The binder covers a largely helical surface near the C-terminus of its target, a DUF2513 domain-containing protein from Lachnospiraceae. Leucines and isoleucines lie there among serines and a few charged side chains.

Target sequence: MKLNPDCIRDILLVVEEIPDINHHWRFDKETVPELLPNYSFDEVMYHIRQCQLNEFFFQASCNITGTCYTISDLSPKGHEFLANIRNDSFYNKVKDIGTELGVQSLKDLTQIALSAASLVIKSHFNLP

Starting binder sequence: SAEALALLFENEEQVDAFRQQVVEALREIGRKYGKPKKAQRIIRVAEEAFEEVKAIVRKRNAQ

Modelled complex:
Amino acid sequence: MKLNPDCIRDILLVVEEIPDINHHWRFDKETVPELLPNYSFDEVMYHIRQCQLNEFFFQASCNITGTCYTISDLSPKGHEFLANIRNDSFYNKVKDIGTELGVQSLKDLTQIALSAASLVIKSHFNLP
Amino acid sequence: SAEALALLFENEEQVDAFRQQVVEALREIGRKYGKPKKAQRIIRVAEEAFEEVKAIVRKRNAQ
Repeated sequence: MKLNPDCIRDILLVVEEIPDINHHWRFDKETVPELLPNYSFDEVMYHIRQCQLNEFFFQASCNITGTCYTISDLSPKGHEFLANIRNDSFYNKVKDIGTELGVQSLKDLTQIALSAASLVIKSHFNLP
Repeated sequence: SAEALALLFENEEQVDAFRQQVVEALREIGRKYGKPKKAQRIIRVAEEAFEEVKAIVRKRNAQ
């Protein structure tokens, strides 16, 4: 499935907003439509997996059948990435750079986001 | 803005260290995806931004 940065950002925002001190957060067929209504279940589960593999979660596990993710918190890396893409103007620049360079992985998009503060200063960044 | 970014740095050496990280990351990504000329164009934009940041840090620290 093609990487969708919008889905990544929305997943991280949901995980950040959940005050579950003594409980893990569940993402399954029942909760995903409520939490992330703009995306299909399959798209959300794919992108949760991508976030997990890129170490954006403090603790995350999937059940054996692949139908439920349990997530406890964002990792320090996840918080830092989200802080960099929370602003729409900055986020759009990160996406534009990723598209221009043909980036296909969350690892490389993360590197752009963490590096892109200087690129936002030149708000006239225009790629063909 | 350049002023906002300059607040993250105490001196020009810190700006240069961060600039080098940004440049190296963009160059590696450009090579990986076969876009070295586009990456270099983006790098030039980034380097111009870092020169503005250094000027702000330099002026701030000259007092």

The binder has three helices and 63 residues, and every higher residue number below belongs to the target. All structures and effects come from computation, with nothing measured in a laboratory. Each round makes swaps in the template, the best design so far, and is judged against it.

What follows from changing Val22 to Gln, Ile29 to Thr and Ala39 to Gly? Predicted affinity is far lower. In helix 2, Val22 rested on the target's Ser115, and Ile29 on Leu101 and Asp108, while Ala39 in helix 3 grazed Leu101. The variant cannot be placed reliably on the target. Lost hydrophobic surface or a less stable helix could be responsible.

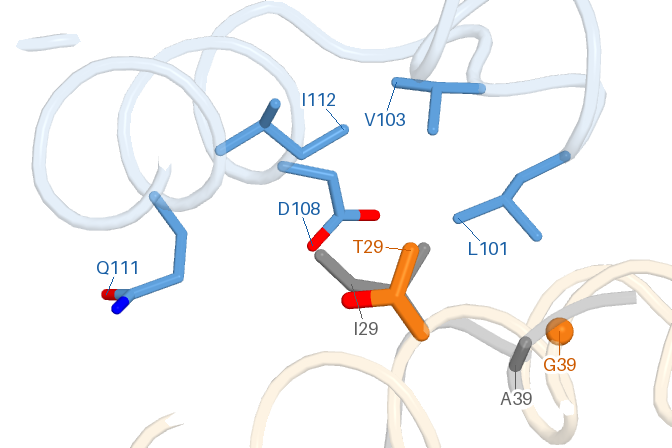
Ile29 to Thr and Ala39 to Gly, with old side chains gray, new ones orange, and target residues including Leu101 and Asp108 blue. Throughout, dashed lines are the polar contacts of just the one model drawn; only those that persist from model to model count as bonds in the text.

How does the design fare with Leu5 to Phe, Arg44 to Glu and Ala49 to Gly? The prediction is about level, and the template stays. Leu5 lay against the target's Ala117, Ser118 and Ile121, whereas Phe5 only brushes Ser118. Gly49 gives up alanine's contacts with Ser118, Ile121 and Lys122, and position 44 has no lasting partner either way. The contacts do not explain why these losses are tolerated.

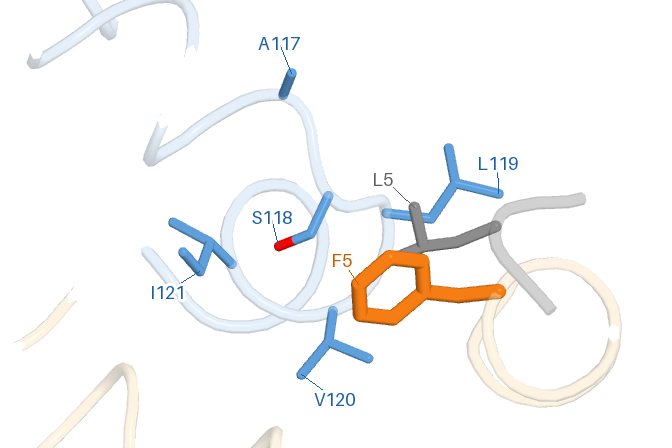
Leu5 to Phe beside the target's Ala117, Ser118 and Ile121.

What does Lys32 to Ala do? It is predicted to weaken binding greatly. Lys32, in helix 2, formed a salt bridge with the target's Asp108. Alanine has neither the charge nor the reach for this, and no dependable bound arrangement emerges, which suggests that the pair helps anchor the helix.

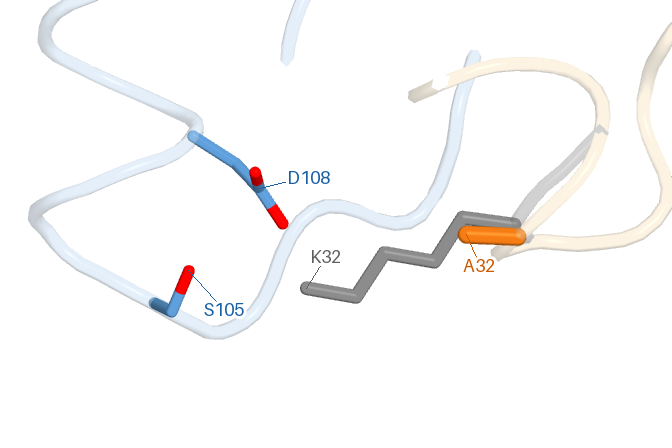
Lys32 to Ala with the target's Ser105 and Asp108.

What about Ala49 to Gly with Phe50 to His? This helix 3 pair comes out ahead in the prediction and enters the template. Gly49 only skims the target's Ser118, Ile121 and Lys122. His50 keeps a ring against Ser118 and adds a hydrogen bond to it. A polar partner for the serine plausibly explains the gain, though neither swap is tested alone.

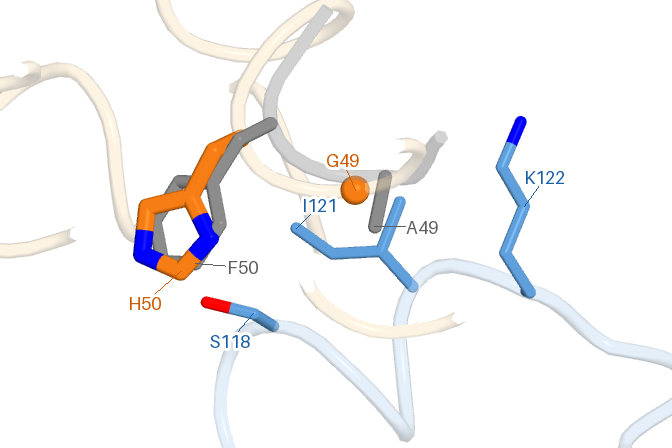
Ala49 to Gly and Phe50 to His near the target's Ser118, Ile121 and Lys122.

How does Arg41 to Lys compare? Predicted affinity is essentially unchanged, so arginine stays. From helix 3 it touched the target's terminal Pro128, while lysine finds no regular partner. That contact appears to be worth little.

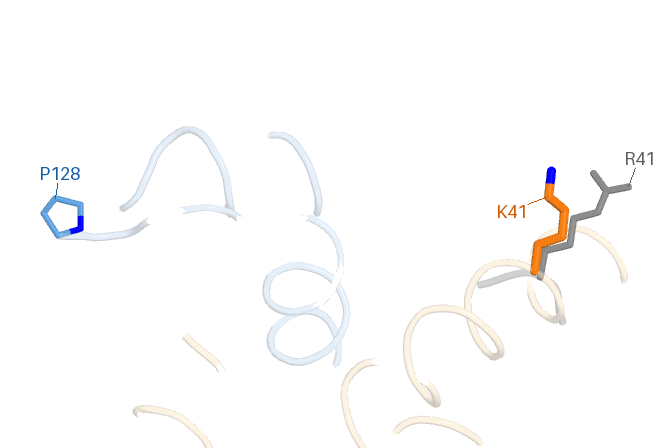
Arg41 to Lys with the target's Pro128.

What comes of Leu5 to Phe, Leu8 to Gln and Phe18 to Lys? The predicted effect is positive, and all three carry forward. Phe5 covers the target's Ala117 and Ile121 as leucine did, and position 8 stays off the interface. Phe18 only grazed Leu114 and Ser118, but Lys18 donates a hydrogen bond to the Leu114 backbone. Elsewhere, the binder's Val53 gains Ile121 and Ala25 loses Gln111. The new bond may contribute, but its share cannot be separated.

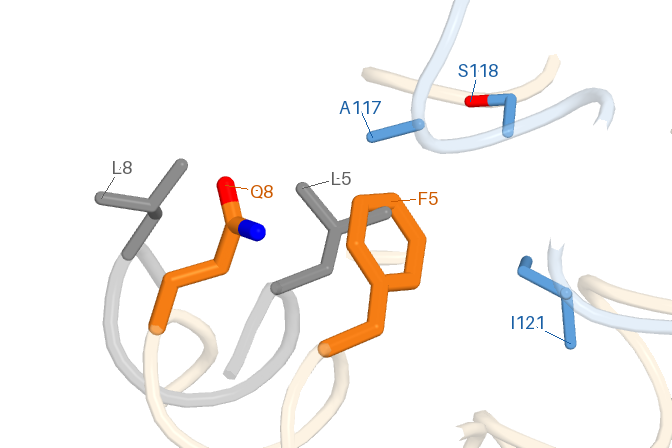
Leu5 to Phe and Leu8 to Gln, shown with the target's Ala117, Ser118 and Ile121.

Where do Phe5 to Met and Arg41 to Glu leave the design? They leave it about even in the prediction, and neither is kept. Met5 holds the target's Ala117 and Ile121 and adds Ser118. Glu41 forfeits the salt bridge that Arg41 makes with Glu100 in this template, while the binder's Lys38 gains Leu101. Either the bridge matters little or the gains offset it.

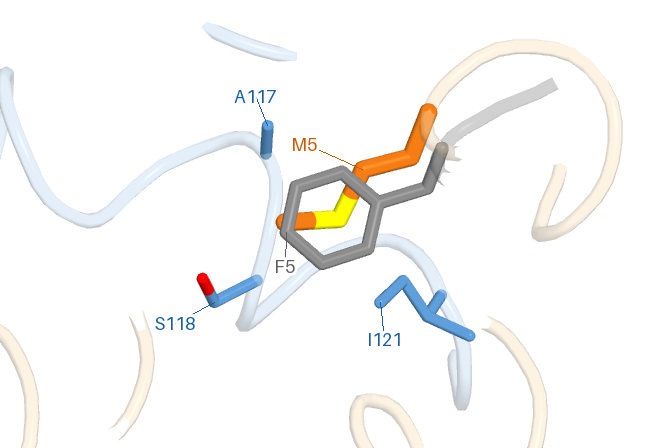
Phe5 to Met beside the target's Ala117, Ser118 and Ile121.

What is the effect of Ser1 to Leu with Arg41 to Met? The variant comes out behind in the prediction. Unlike serine, Leu1 at the binder's tip reaches the target's Phe90 and Val120. Met41 trades the Glu100 salt bridge for contact with Pro128, the binder's Lys38 takes over that bridge, and Val22 loses Ser118. Extra hydrophobic contact evidently does not ensure a gain.

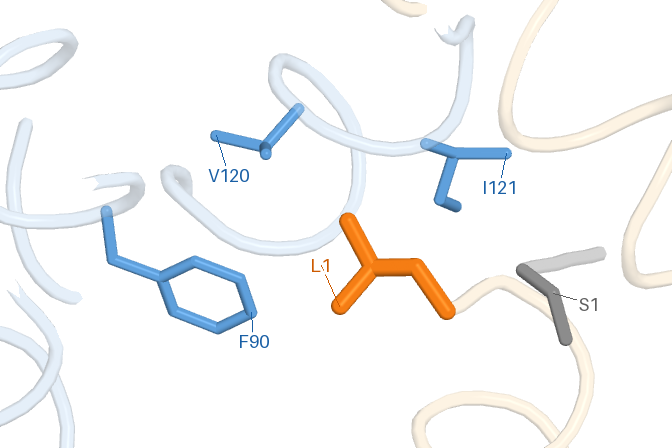
Ser1 to Leu with the target's Phe90, Val120 and Ile121.

What happens on changing Ile42 to Leu? The swap is predicted to strengthen binding and joins the template. This helix 3 position keeps the target's Leu101 and exchanges Ile97 for Leu119. The binder's Val45 also gains Leu119, Phe5 reaches Leu127, and Ala2 forms a backbone hydrogen bond with Ile121, although Ile29 loses Ile112. Branching farther from the backbone may let leucine seat the whole binder better.

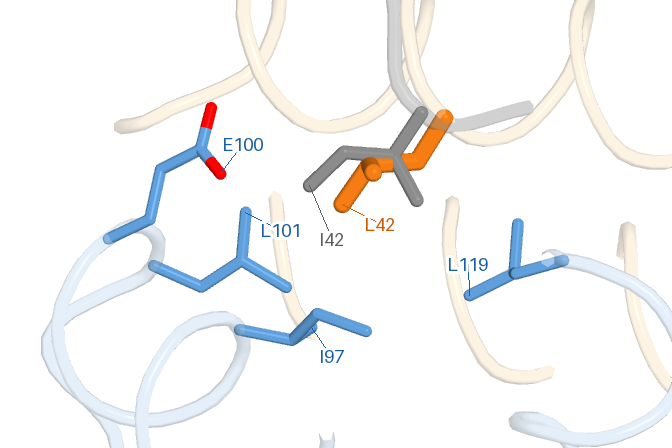
Ile42 to Leu among the target's Ile97, Leu101 and Leu119.

How do Phe5 to Met and Lys18 to Met fare together? The predicted effect is strongly negative. Met5 keeps the target's Ile121 and adds Ser118 but loses Ala117 and Leu127. Met18 lacks the amine that bonded to the Leu114 backbone, and the binder's Ala2 and Val53 lose their holds on Ile121. Since Met5 was tolerated earlier, suspicion falls on position 18, although the template has changed since then.

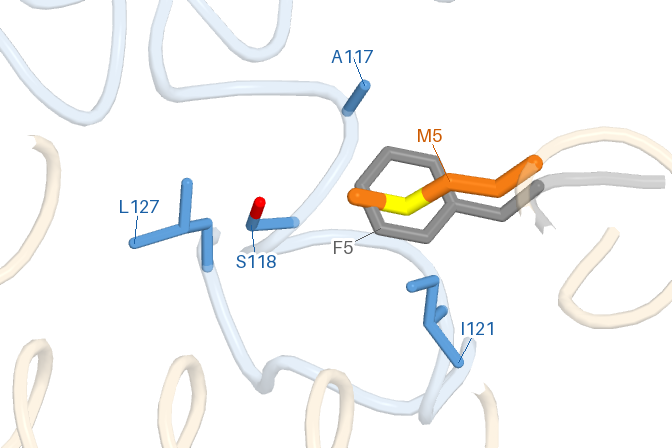
Phe5 to Met with the target's Ala117, Ser118, Ile121 and Leu127.

And Phe5 to Met, Lys35 to Asn and Gly49 to Ala? Predicted affinity is lower. Asn35, in a loop, adds a hydrogen bond to the target's Leu101 backbone, and Ala49 meets Ile121. However, Met5 misses Leu127, Ala2 and Val53 again lose their Ile121 contacts, and His50 no longer lies snugly against Ser118. These losses seem to outweigh the gains.

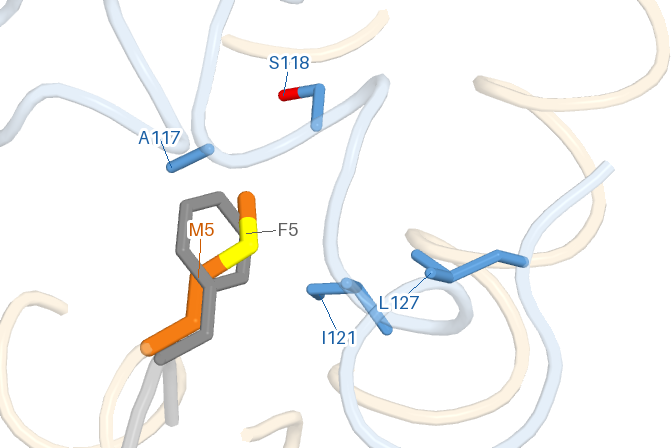
Phe5 to Met near the target's Ala117, Ile121 and Leu127.

What does Tyr33 to Val bring? It is predicted to weaken binding. From the end of helix 2, tyrosine lay along the target's Gly102, Val103 and Gln104, hydrogen bonding to the Gln104 backbone and to Asp108. Valine merely brushes Leu101 and Gly102, and is probably too short and nonpolar to fill that role.

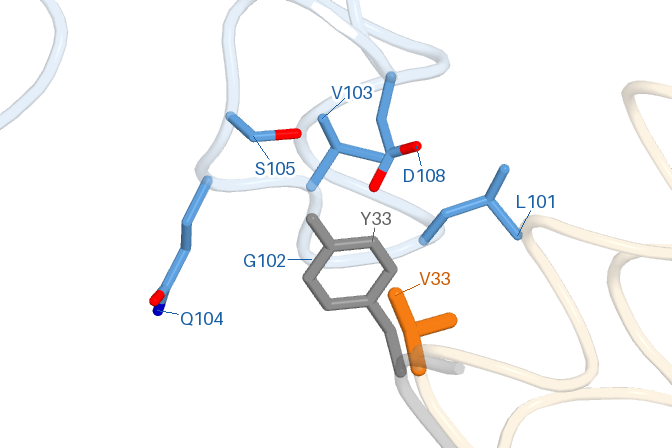
Tyr33 to Val beside the target's Leu101, Gly102, Val103, Gln104 and Asp108.

How does the combination of Ile29 to Leu, Leu42 to Ile and Val45 to Ile do? It falls behind the template in the prediction. Leu29 trades the target's Leu101 for Ile112, Ile42 adds Ile97 and Phe125, and Ile45 moves from Leu119 to Phe125. The Ala2 backbone bond and Phe5's contact with Leu127, both of which arrived with Leu42, disappear. Undoing that swap may explain part of the decline.

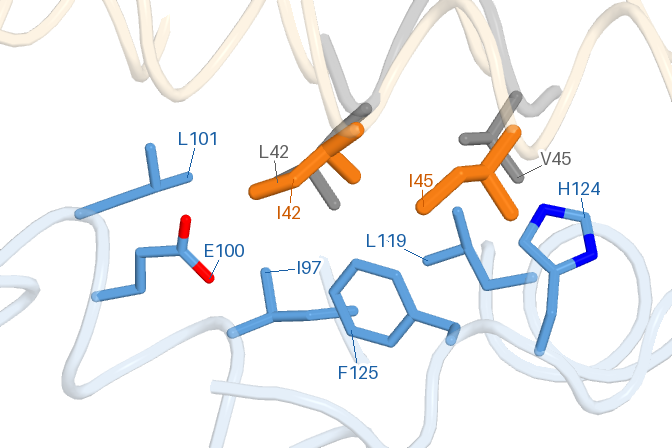
Leu42 to Ile and Val45 to Ile among the target's Ile97, Leu101, Leu119 and Phe125.

What results from Glu52 to Asp? The predicted effect is neutral, and the template stands. Glu52 in helix 3 made only glancing contact with the target's Lys122, whereas the shorter aspartate forms a salt bridge with it. Competition from water may leave such a pair with little net value.

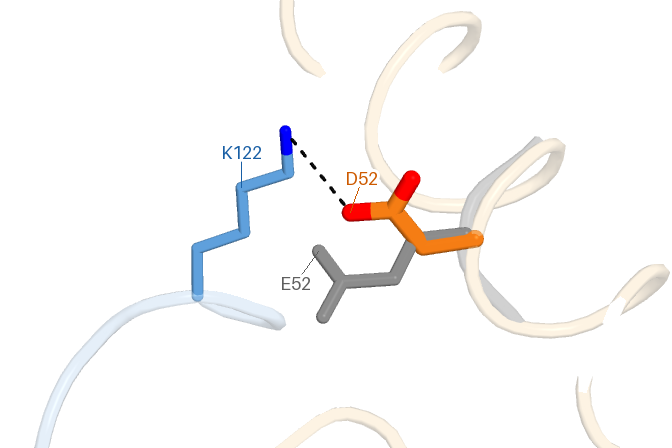
Glu52 to Asp with the target's Lys122.

What about Phe5 to Gly with Glu52 to Gln? Predicted affinity is much lower. Glycine abandons the target's Ala117, Ile121 and Leu127 and just grazes Val120, while Gln52 loses a faint contact with Lys122. The hydrogen bonds from the binder's Ala2 and Lys18 vanish too. Removing the ring likely loosens this end of the interface, beyond what new contacts with Gln111 and Ile97 can repay.

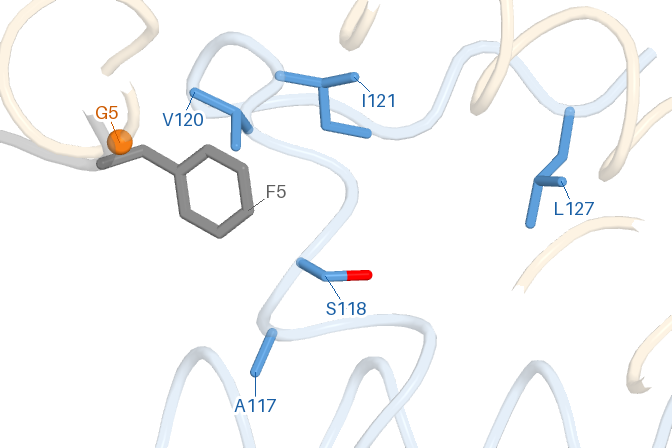
Phe5 to Gly near the target's Ala117, Val120, Ile121 and Leu127.

Where do Ala2 to Ile, Lys18 to Arg and Glu48 to Lys lead? The predicted effect is negative. Ile2 touches the target's Ile121 without the backbone bond, and Arg18 skims Ser118 instead of bonding to Leu114. Lys48 loses a light contact with Lys122, which now pairs with the binder's Glu52. The missing hydrogen bonds are a plausible cause, and charge alone seems insufficient at position 18.

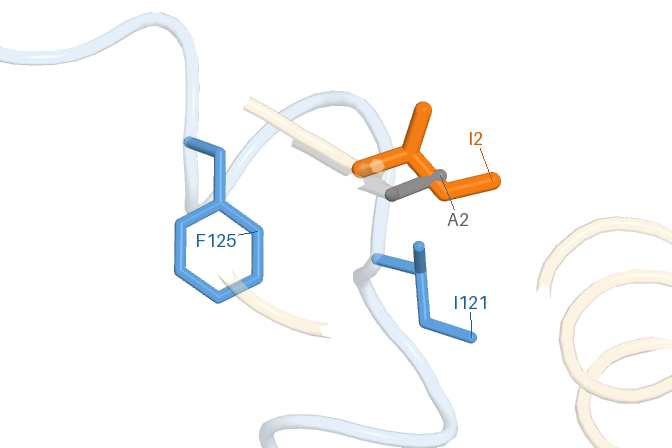
Ala2 to Ile with the target's Ile121 and Phe125.

How do Tyr33 to Arg and Ala39 to Gly compare with the template? They come out behind in the prediction. Arg33 hydrogen bonds to the target's Gly102 backbone and to Gln104, but gives up Val103 and Asp108. Position 39 grazes Leu101 either way, and the binder's Phe5 loses Leu127. Tyrosine may fit this loop better, or glycine may loosen helix 3.

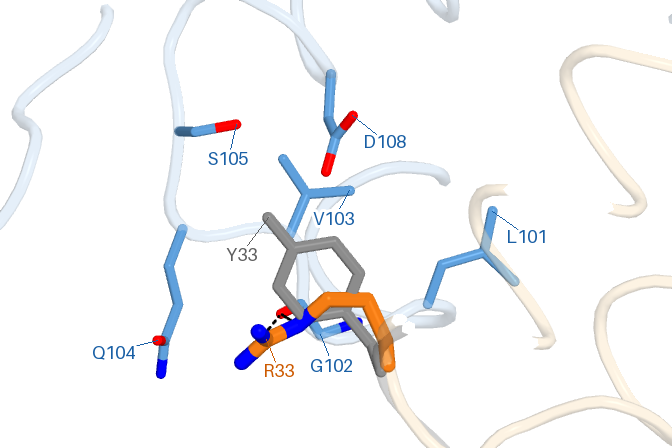
Tyr33 to Arg beside the target's Gly102, Val103, Gln104 and Asp108.

The best design overall carries Leu5 to Phe, Leu8 to Gln, Phe18 to Lys, Ile42 to Leu, Ala49 to Gly and Phe50 to His. Its predicted affinity is far higher than that of the starting binder, and its interface is modelled with confidence.

Final binder sequence: SAEAFALQFENEEQVDAKRQQVVEALREIGRKYGKPKKAQRLIRVAEEGHEEVKAIVRKRNAQ

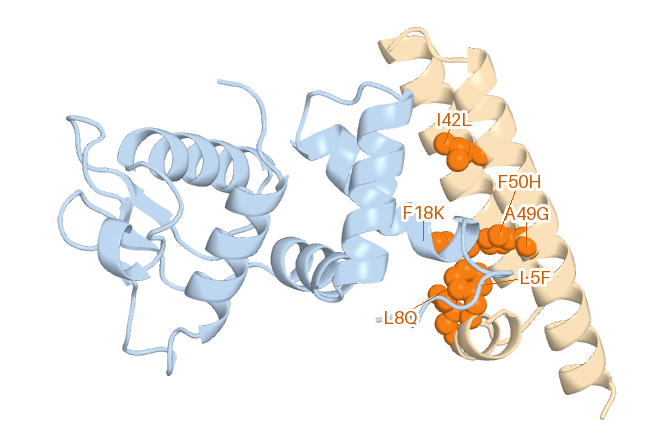
The whole final complex, with the target pale blue, the binder pale orange, and side chains that differ from the start as orange spheres.

Against this target, the predictions favor well-fitted hydrophobic side chains bordered by specific polar contacts. Single swaps give the clearest evidence, supporting a positive Lys32 opposite the target's Asp108, the ring and hydroxyl of Tyr33 at the Gly102 to Gln104 loop and Asp108, and leucine over isoleucine at position 42, against Leu101 and Leu119.

Combined swaps point less firmly to a large hydrophobic residue at binder position 5 over Ala117, Ile121 and Leu127, to Lys18 bonding with the Leu114 backbone, and to His50 bonding with Ser118. They are also consistent with keeping Ala2 small and Val22 and Ile29 nonpolar. Positions 41 and 52 tolerate at least conservative swaps. The predictions disfavor cutting back the side chains at 5, 32 and 33, replacing Lys18, and adding contacts at the expense of the hydrogen bonds to the target's Leu114 and Ile121.